Student: The target is prephenate dehydrogenase from Alteromonadaceae, possibly just one domain of it: MLNILENIRQNLALAYEKAQECDQILDQLQQNGQGKFSAIFTDGFVTQATRFKPYVEEIAQDFYPYTQLSEAQQQQIEPQVLAAIVVKLEKVFSTQAKFQQSVSEAE

The starting antibody Fv is: VH: QVQLQQSGPELVRPGVSVKISCKGSGYNFTKRATHWVKQSHAKSLEWIGVFKQKKGTANYNQKFKGRATMTVDKSSSTAYMELARLTSEDSAIYYCARFDLFELFFGRFAYWGQGTSVTVSS VL: DIVLTQSPASLAVSLGQRATISCRASESLSSFGTNDLNWFQQKPGQPPKLLISAASHLVSGVPARFIGSGSGTDFSLNIHPVEEDDTAMYFCQQSLKRPYTFGGGTKLEIK

Here is the predicted structure of the unmutated complex.
């Protein structure tokens, strides 16, 4: 079970790095009168934002309590809880990849 | 105002090649990919491929790979598509198009050339 | 390749009435709550003209009587009220996966 939590932590760090890259592109596009003017995700998140970073921060907030548990307590985490975090991560990664592909296709 | 101006009609014999030009104006040509689309007599539209001017690379629909060649002359802001070994089935209107972002998640063909008619006669 | 099937192939509608054109995709066009389906109008001797992006977004300068709807695999273009200027071919088109593909087209005529 520690391997699952470590995988989530590593993917969360990667999602944050990609969010910085994507958000810089969005900032540049907005300066030229383009960009994202509605929320990036329409469902699956409490956050409503036109950038990726706030969504990755929501996932980090969902994940943080489980990093504070003892090893014994971590063994008792319900699988659905971790699966929900993974689903959010997968949505972010897929959308970041589609965004970067869309930018590449227009270039 | 974005414009894509294509070369004029072509009448050719089977087995030869045709090379169509598409001059882009009103935008930064070197930062925008150029797409090519075939419209046959049956009114069907087929994506031929894309030349990504920024990277200098081309991607082709498998159906046209090996026969279609897309190139660009950056100095004249002109894209080219050459189609080899023509048959009567290649008689069609050929368009260049600019693929734009919408809401940063969707590509769309927002701008089209006027079309170039190619007639392959025996 | 994603196949787009349009119906009907041809449609005749009285002036002022509603025209409905269907597009069905061989696989879902959804990506995180949005759909990579576009609608085009084409008049004789002209290139395709973009009407609708992302299934339902009306392109600037296109009359509001054009309404795109649907999700997943089933999409429609509604034109209400139909005007004489709407006589054209209509195509759906997907940008989700290469090769990008088009529907077979629907010819709309005004009775």
């Amino acid at each position: 079970m520690l391997n699952i939590l470590e995988n989530i932590r590593q993917n969360l760090a990667l999602a944050y790095e990609k969010a910085q890259e994507c958000d810089q592109i969005l900032d540049q596009l907005q300066q030229n009168g383009q960009g994202k003017f509605s929320a990036i995700f329409t469902d699956g998140f409490v956050t409503q934002a036109t950038r990726f970073k706030p969504y990755v921060e929501e996932i980090a907030q969902d994940f943080y309590p489980y990093t504070q548990l003892s090893e014994a307590q971590q063994q008792q985490i319900e699988p659905q809880v971790l699966a929900a975090i993974v689903v959010k991560l997968e949505k972010v990664f897929s959308t970041q990849a589609k965004f970067q592909q869309s930018v590449s296709e227009a270039e | 105002q974005v414009q894509l101006q294509q070369s004029g009609p072509e009448l050719v014999r089977p087995g030869v090649s045709v090379k169509i030009s598409c001059k882009g104006s009103g935008y930064n040509f070197t930062k925008r990919a150029t797409h090519w689309v075939k419209q046959s007599h049956a009114k069907s539209l087929e994506w031929i491929g894309v030349f990504k001017q920024k990277k200098g690379t081309a991607n082709y629909n498998q159906k046209f790979k090996g026969r279609a060649t897309m190139t660009v002359d950056k100095s004249s802001s002109t894209a080219y598509m050459e189609l080899a070994r023509l048959t009567s089935e290649d008689s069609a209107i050929y368009y260049c198009a600019r693929f734009d972002l919408f809401e940063l998640f969707f590509g769309r063909f927002a701008y089209w050339g006027q079309g170039t008619s190619v007639t392959v006669s025996s | 390749d994603i196949v787009l099937t349009q119906s009907p192939a041809s449609l005749a509608v009285s002036l002022g009435q509603r025209a409905t054109i269907s597009c069905r995709a061989s696989e879902s066009l959804s990506s995180f709550g949005t759909n990579d389906l576009n609608w085009f109008q084409q008049k004789p001797g002209q290139p395709p003209k973009l009407l609708i992006s992302a299934a339902s977004h009306l392109v600037s300068g296109v009359p509001a009587r054009f309404i795109g709807s649907g999700s997943g695999t089933d999409f429609s273009l509604n034109i209400h009220p139909v005007e004489e200027d709407d006589t054209a071919m209509y195509f759906c088109q997907q940008s989700l996966k290469r090769p990008y593909t088009f529907g077979g087209g629907t010819k709309l005529e005004i009775k």

Which site are we looking at?

Tutor: It comprises the last helix, from S94 to A106, the terminal E107, the loop from Q34 to I40, and nearby L29 and F52. Numbering is sequential along each chain. Antibody residues are marked heavy or light, and the rest are the target's. Every effect reported here rests on how a model rates a predicted interface, so structures and outcomes are computed, not measured. The starting antibody, which the model cannot place reliably, is our first reference.

Student: What happens with heavy L104P and light F32Y?

Tutor: The variant ranks better and becomes the reference. Light Y32 in CDR-L1 lies against A97 and K98, while heavy P104 in CDR-H3 makes no lasting contact. Proline may stiffen the loop, and tyrosine suits a partly exposed helix face, but the credit cannot be divided.

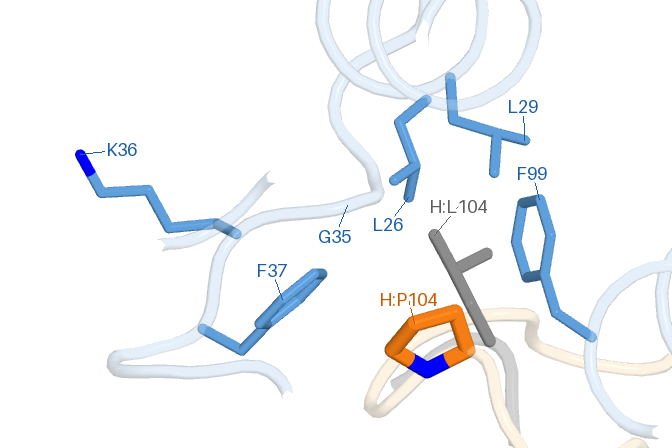
Heavy L104P is shown near target G35, K36 and F37, with the old side chain gray, the new one orange and target residues blue. In every panel, a dashed line is a polar contact in that particular model; the discussion ignores those that don't recur across predictions.

Student: And heavy Q53Y with heavy F106L?

Tutor: That pair ranks worse, so the reference stays. In CDR-H2, heavy Y53 turns a glancing contact with E107 into a backbone hydrogen bond, while heavy L106 loses the phenylalanine's faint touch on K98 and S102. Some contacts appear elsewhere, but heavy K52 lets go of S104 and E107, and light S31 of K98. Those losses may outweigh the gains.

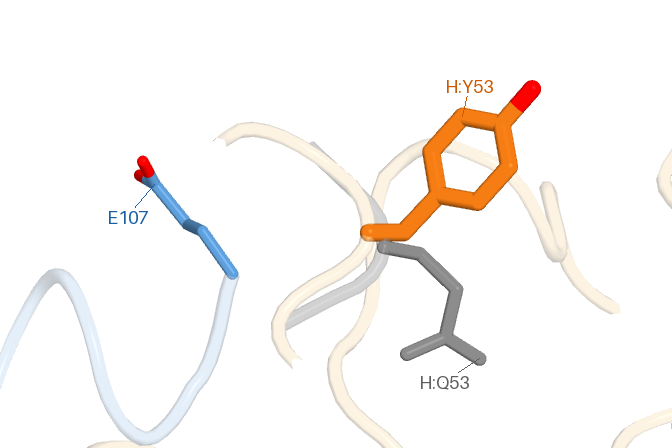
Heavy Q53Y is shown beside target E107, with the old binder laid onto the new pose.

Student: What about heavy E103V and heavy F105L, both in CDR-H3?

Tutor: They rank about level with the reference and are not kept. Heavy E103 only grazes F37, whereas valine rests against it and makes backbone hydrogen bonds to K36 and S38. Leucine, however, gives up heavy F105's contacts with I40, T95 and S102. Gain and loss plausibly cancel.

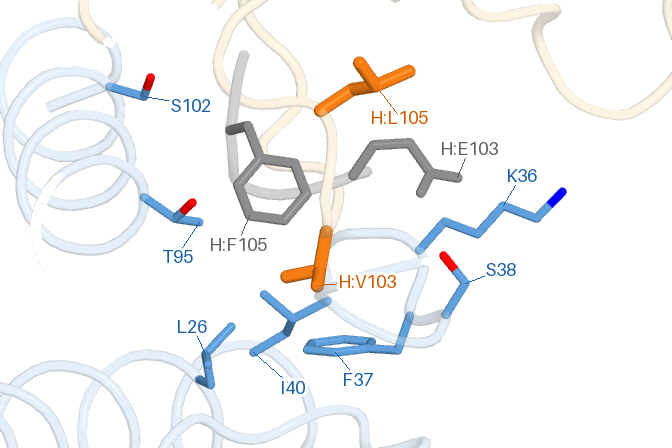
Heavy F105L and heavy E103V are shown with target K36, F37, S38, I40, T95 and S102.

Student: How does light Y100A fare alone?

Tutor: It is predicted to bind more weakly, and we keep the tyrosine. From CDR-L3 its hydroxyl can reach E105 for a hydrogen bond, which alanine cannot make. Light S31 also loses its bond to K98. As a lone edit, this shows that the tyrosine matters to the prediction.

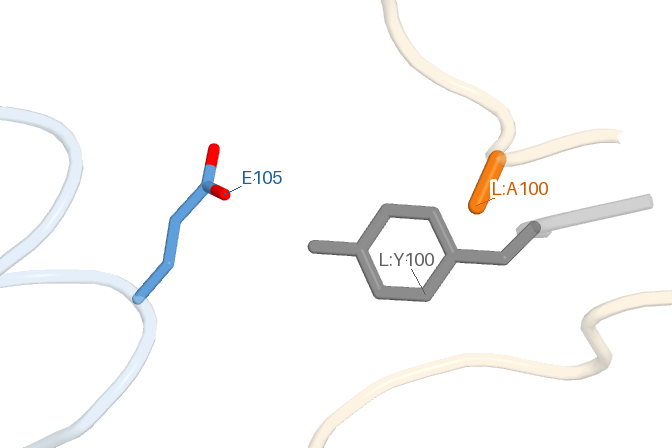
Light Y100A is shown next to target E105.

Student: Suppose we combine heavy Q53E, heavy K54I and light Y100D.

Tutor: The variant ranks far worse and is discarded. No dependable pose remains, but in the reference heavy Q53 brushes E107, heavy K54 forms a salt bridge with it, and light Y100 bonds to E105. Removing a positive charge and adding two negative ones probably clashes with this acidic end of the target.

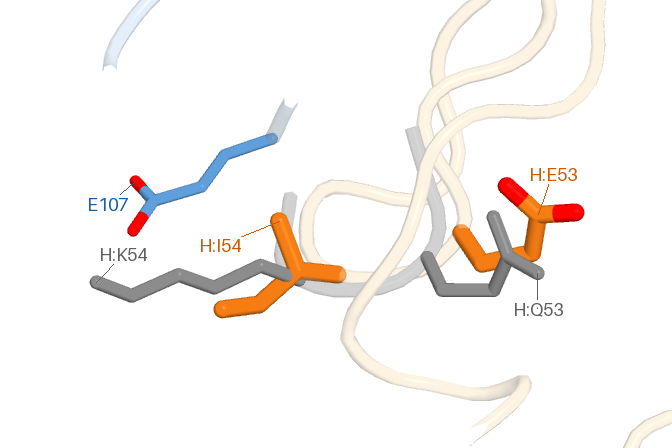
Heavy K54I and heavy Q53E are shown with target E107.

Student: What do heavy F99L, light Y32W and light D36Q do together?

Tutor: Predicted binding is much weaker, so none is kept. The pose again becomes uncertain. In the reference, heavy F99 in CDR-H3 covers E105 and A106, light Y32 meets A97 and K98, and light D36 pairs with K98's charge. Glutamine cannot make that salt bridge and tryptophan may crowd the helix, though no single edit can be blamed.

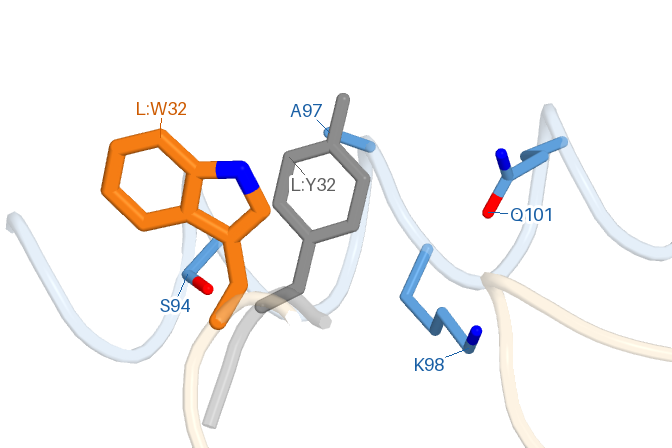
Light Y32W is shown near target S94, A97, K98 and Q101, with the variant laid onto the earlier design's pose.

Student: And valines, as heavy A33V and heavy G107V?

Tutor: These rank worse, leaving the reference unchanged. Heavy A33 in CDR-H1 shares a backbone hydrogen bond with A106, and heavy G107 in CDR-H3 just skims S102. The variant has no trustworthy pose. A branched side chain might obstruct the close backbone approach at heavy 33, but that is only an inference.

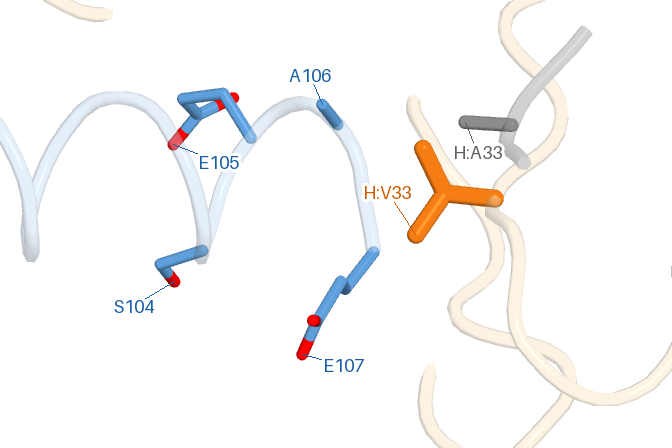
Heavy A33V is shown beside target S104, E105, A106 and E107.

Student: How about heavy R32Y with heavy G107L?

Tutor: This variant is predicted to bind more tightly and takes over as the reference. Heavy L107 reaches across S102, E105 and A106, apparently filling space that glycine leaves empty. Heavy Y32 in CDR-H1 trades arginine's hydrogen bond to Q34 for slight contact with Q34, A106 and E107. Heavy K52 gains bonds to the backbone of E105 and E107, and heavy E103 to S38, although heavy F99 slips off E105. Either edit could contribute.

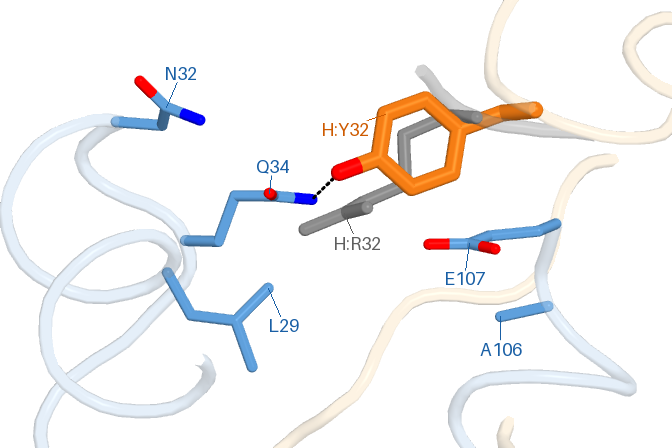
Heavy R32Y is shown among target L29, N32, Q34, A106 and E107.

Student: What comes of heavy F105Y and light T34M?

Tutor: The ranking is essentially unchanged, and so the reference stands. Heavy Y105 retains the contact with F99 and the backbone bond to S102 but loses T95. Light M34 in CDR-L1 drops threonine's marginal contact with K98. Neither the hydroxyl nor the longer side chain finds a new partner.

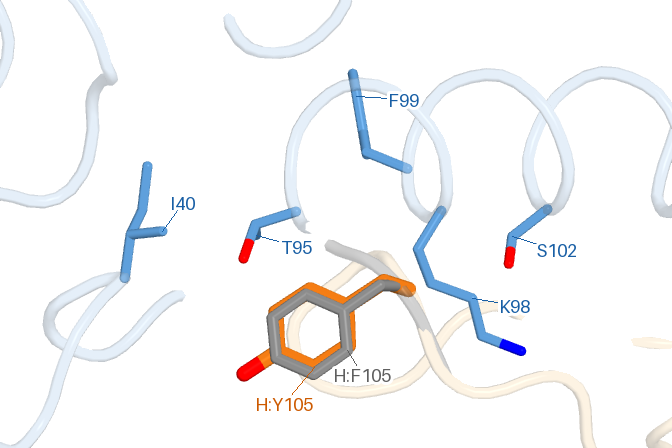
Heavy F105Y is shown with target I40, T95, K98, F99 and S102.

Student: What does heavy F99L do by itself?

Tutor: It ranks better and is carried forward. The phenylalanine now touches only A106, whereas leucine meets both E105 and A106. Heavy E103 also gains a salt bridge to K36 and a bond to F37's backbone, and heavy P104 shifts from F37 to K36. The smaller side chain may let CDR-H3 settle more closely. This casts suspicion on the light edits that accompanied it earlier, although the reference has changed since.

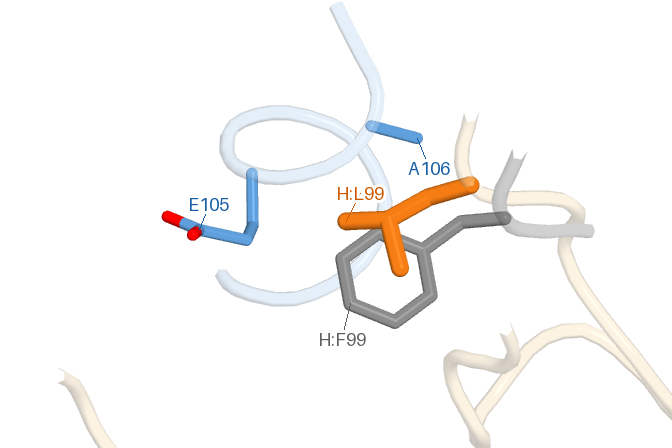
Heavy F99L is shown against target E105 and A106.

Student: And heavy L107I with light S31L?

Tutor: Predicted binding is about the same, and neither is adopted. Isoleucine keeps S102 and E105 but misses A106. Light L31 in CDR-L1 replaces serine's hydrogen bond to K98 with nonpolar contact, while light Y32 leaves K98 and bonds to S94. These look like even trades.

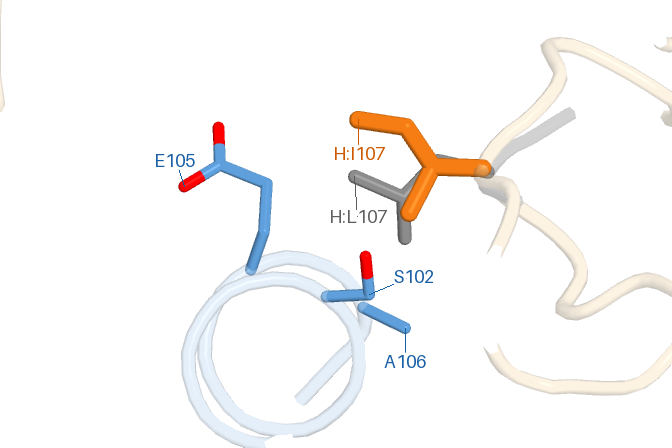
Heavy L107I is shown with target S102, E105 and A106.

Student: What if the reversal heavy Y32R is paired with light Y100A?

Tutor: That ranks far worse, so both tyrosines stay. Heavy R32 recovers its hydrogen bond to Q34 in place of the ring's loose contacts, but light A100 abandons E105. Heavy K52 loses its bonds to the backbone of E105 and E107, and heavy K31 leaves E107. The drop exceeds that of light Y100A alone on an earlier reference, hinting that heavy Y32 helps seat the target's end.

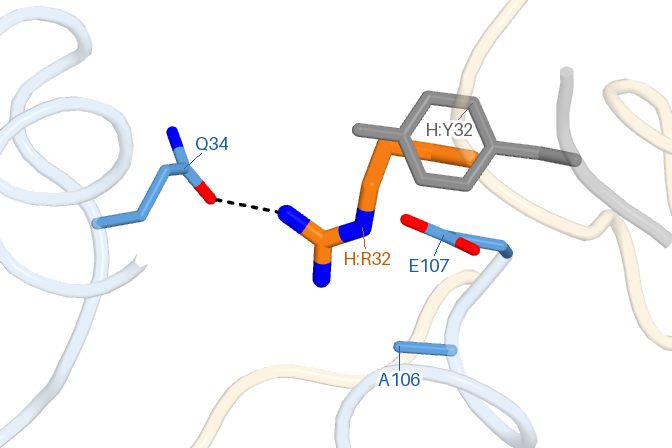
Heavy Y32R is shown near target Q34, A106 and E107.

Student: How do heavy L107N and light S31R fare?

Tutor: They are predicted to bind much more weakly and are set aside. Heavy N107 still meets S102 and E105, even bonding to S102's backbone, but it loses A106. Light R31 forfeits serine's bond to K98, and the salt bridge from heavy E103 to K36 disappears. Since isoleucine also misses A106 without evident cost, the likelier problems are a polar amide in a spot that suits hydrocarbon, or arginine's charge near K98.

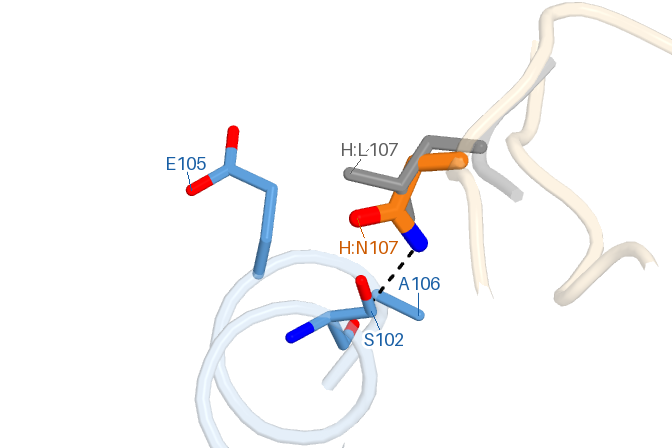
Heavy L107N is shown with target S102, E105 and A106.

Student: What about heavy K54R with heavy F105V?

Tutor: The pair ranks worse, and the reference holds. Arginine preserves the salt bridge to E107, though not lysine's snug fit against it. Heavy F105 spans K36, F52, T95 and F99, while valine reaches only K98 and F99, keeping the backbone bond to S102. Heavy E103 also loses its bonds to K36 and F37. Valine may be too small to bridge the helix and loop.

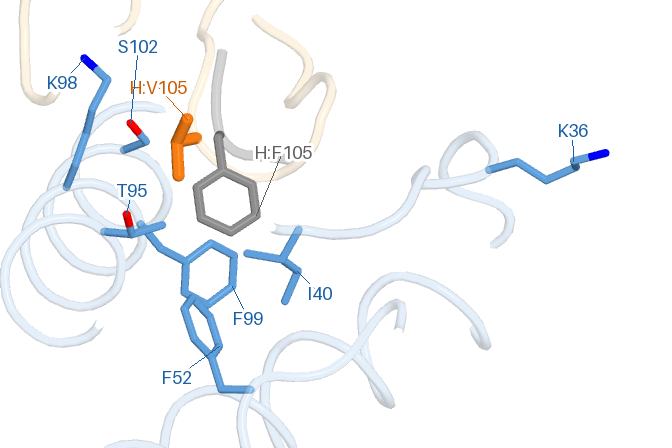
Heavy F105V is shown among target K36, I40, F52, T95, K98, F99 and S102.

Student: And heavy K54R with heavy F102G and light T34I?

Tutor: This combination ranks better and becomes the reference. Heavy R54 again pairs with E107. Heavy F102 in CDR-H3 and light T34 have no stable contacts, but the glycine bonds to K36 through its backbone and the isoleucine leans on K98. Heavy Y32 gains a hydrogen bond to Q34 and firmer contact with E107, while heavy L101 leaves L29 and A106 and heavy E103 loses its salt bridge. Glycine may let the loop bend toward the target, though no edit is isolated. Arginine seems tolerated, which points to valine as the previous variant's problem.

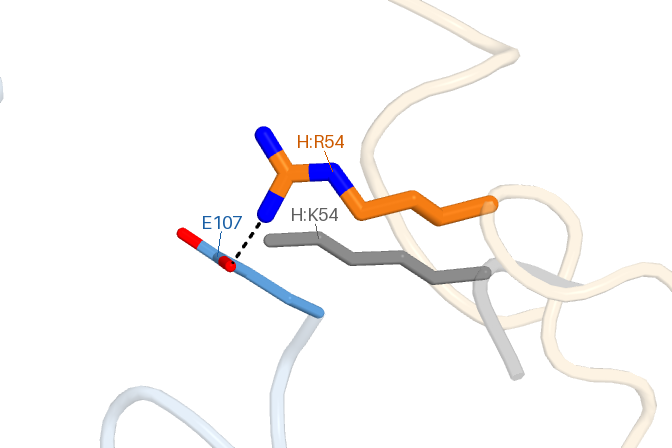
Heavy K54R is shown beside target E107.

Student: Which design is best overall?

Tutor: This last one, which ranks far better than the start and has a confidently predicted interface. It carries heavy R32Y, K54R, F99L, F102G, L104P and G107L, plus light F32Y and T34I: VH: QVQLQQSGPELVRPGVSVKISCKGSGYNFTKYATHWVKQSHAKSLEWIGVFKQRKGTANYNQKFKGRATMTVDKSSSTAYMELARLTSEDSAIYYCARLDLGEPFFLRFAYWGQGTSVTVSS VL: DIVLTQSPASLAVSLGQRATISCRASESLSSYGINDLNWFQQKPGQPPKLLISAASHLVSGVPARFIGSGSGTDFSLNIHPVEEDDTAMYFCQQSLKRPYTFGGGTKLEIK

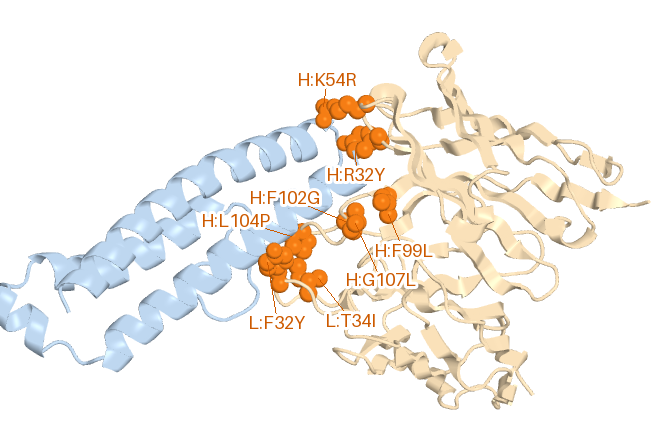
The final complex is shown with the target pale blue, the binder pale orange and side chains that differ from the start as orange spheres.

Student: So what does this target want from a binder?

Tutor: The predictions favor matching the charges along its last helix and terminus. Positive side chains at heavy 52 and 54 and light 98 hold the acidic end, and light Y100 hydrogen bonds to E105. Light D36 pairs with K98, which light Y32 and light I34 flank.

They also favor leucines at heavy 99 and 107 over E105 and A106, an aromatic ring at heavy 105 against I40, T95 and F99, and tyrosine at heavy 32 between Q34 and the terminus. Heavy G102, E103 and P104 grip the loop around K36, largely through hydrogen bonds involving backbone atoms.

The clearest thing to avoid is losing light Y100. On the weaker evidence of combined edits, the predictions also disfavor acids near E105 and E107, neutralizing light D36, arginine at light 31, asparagine at heavy 107, and valine at heavy 33 or 105.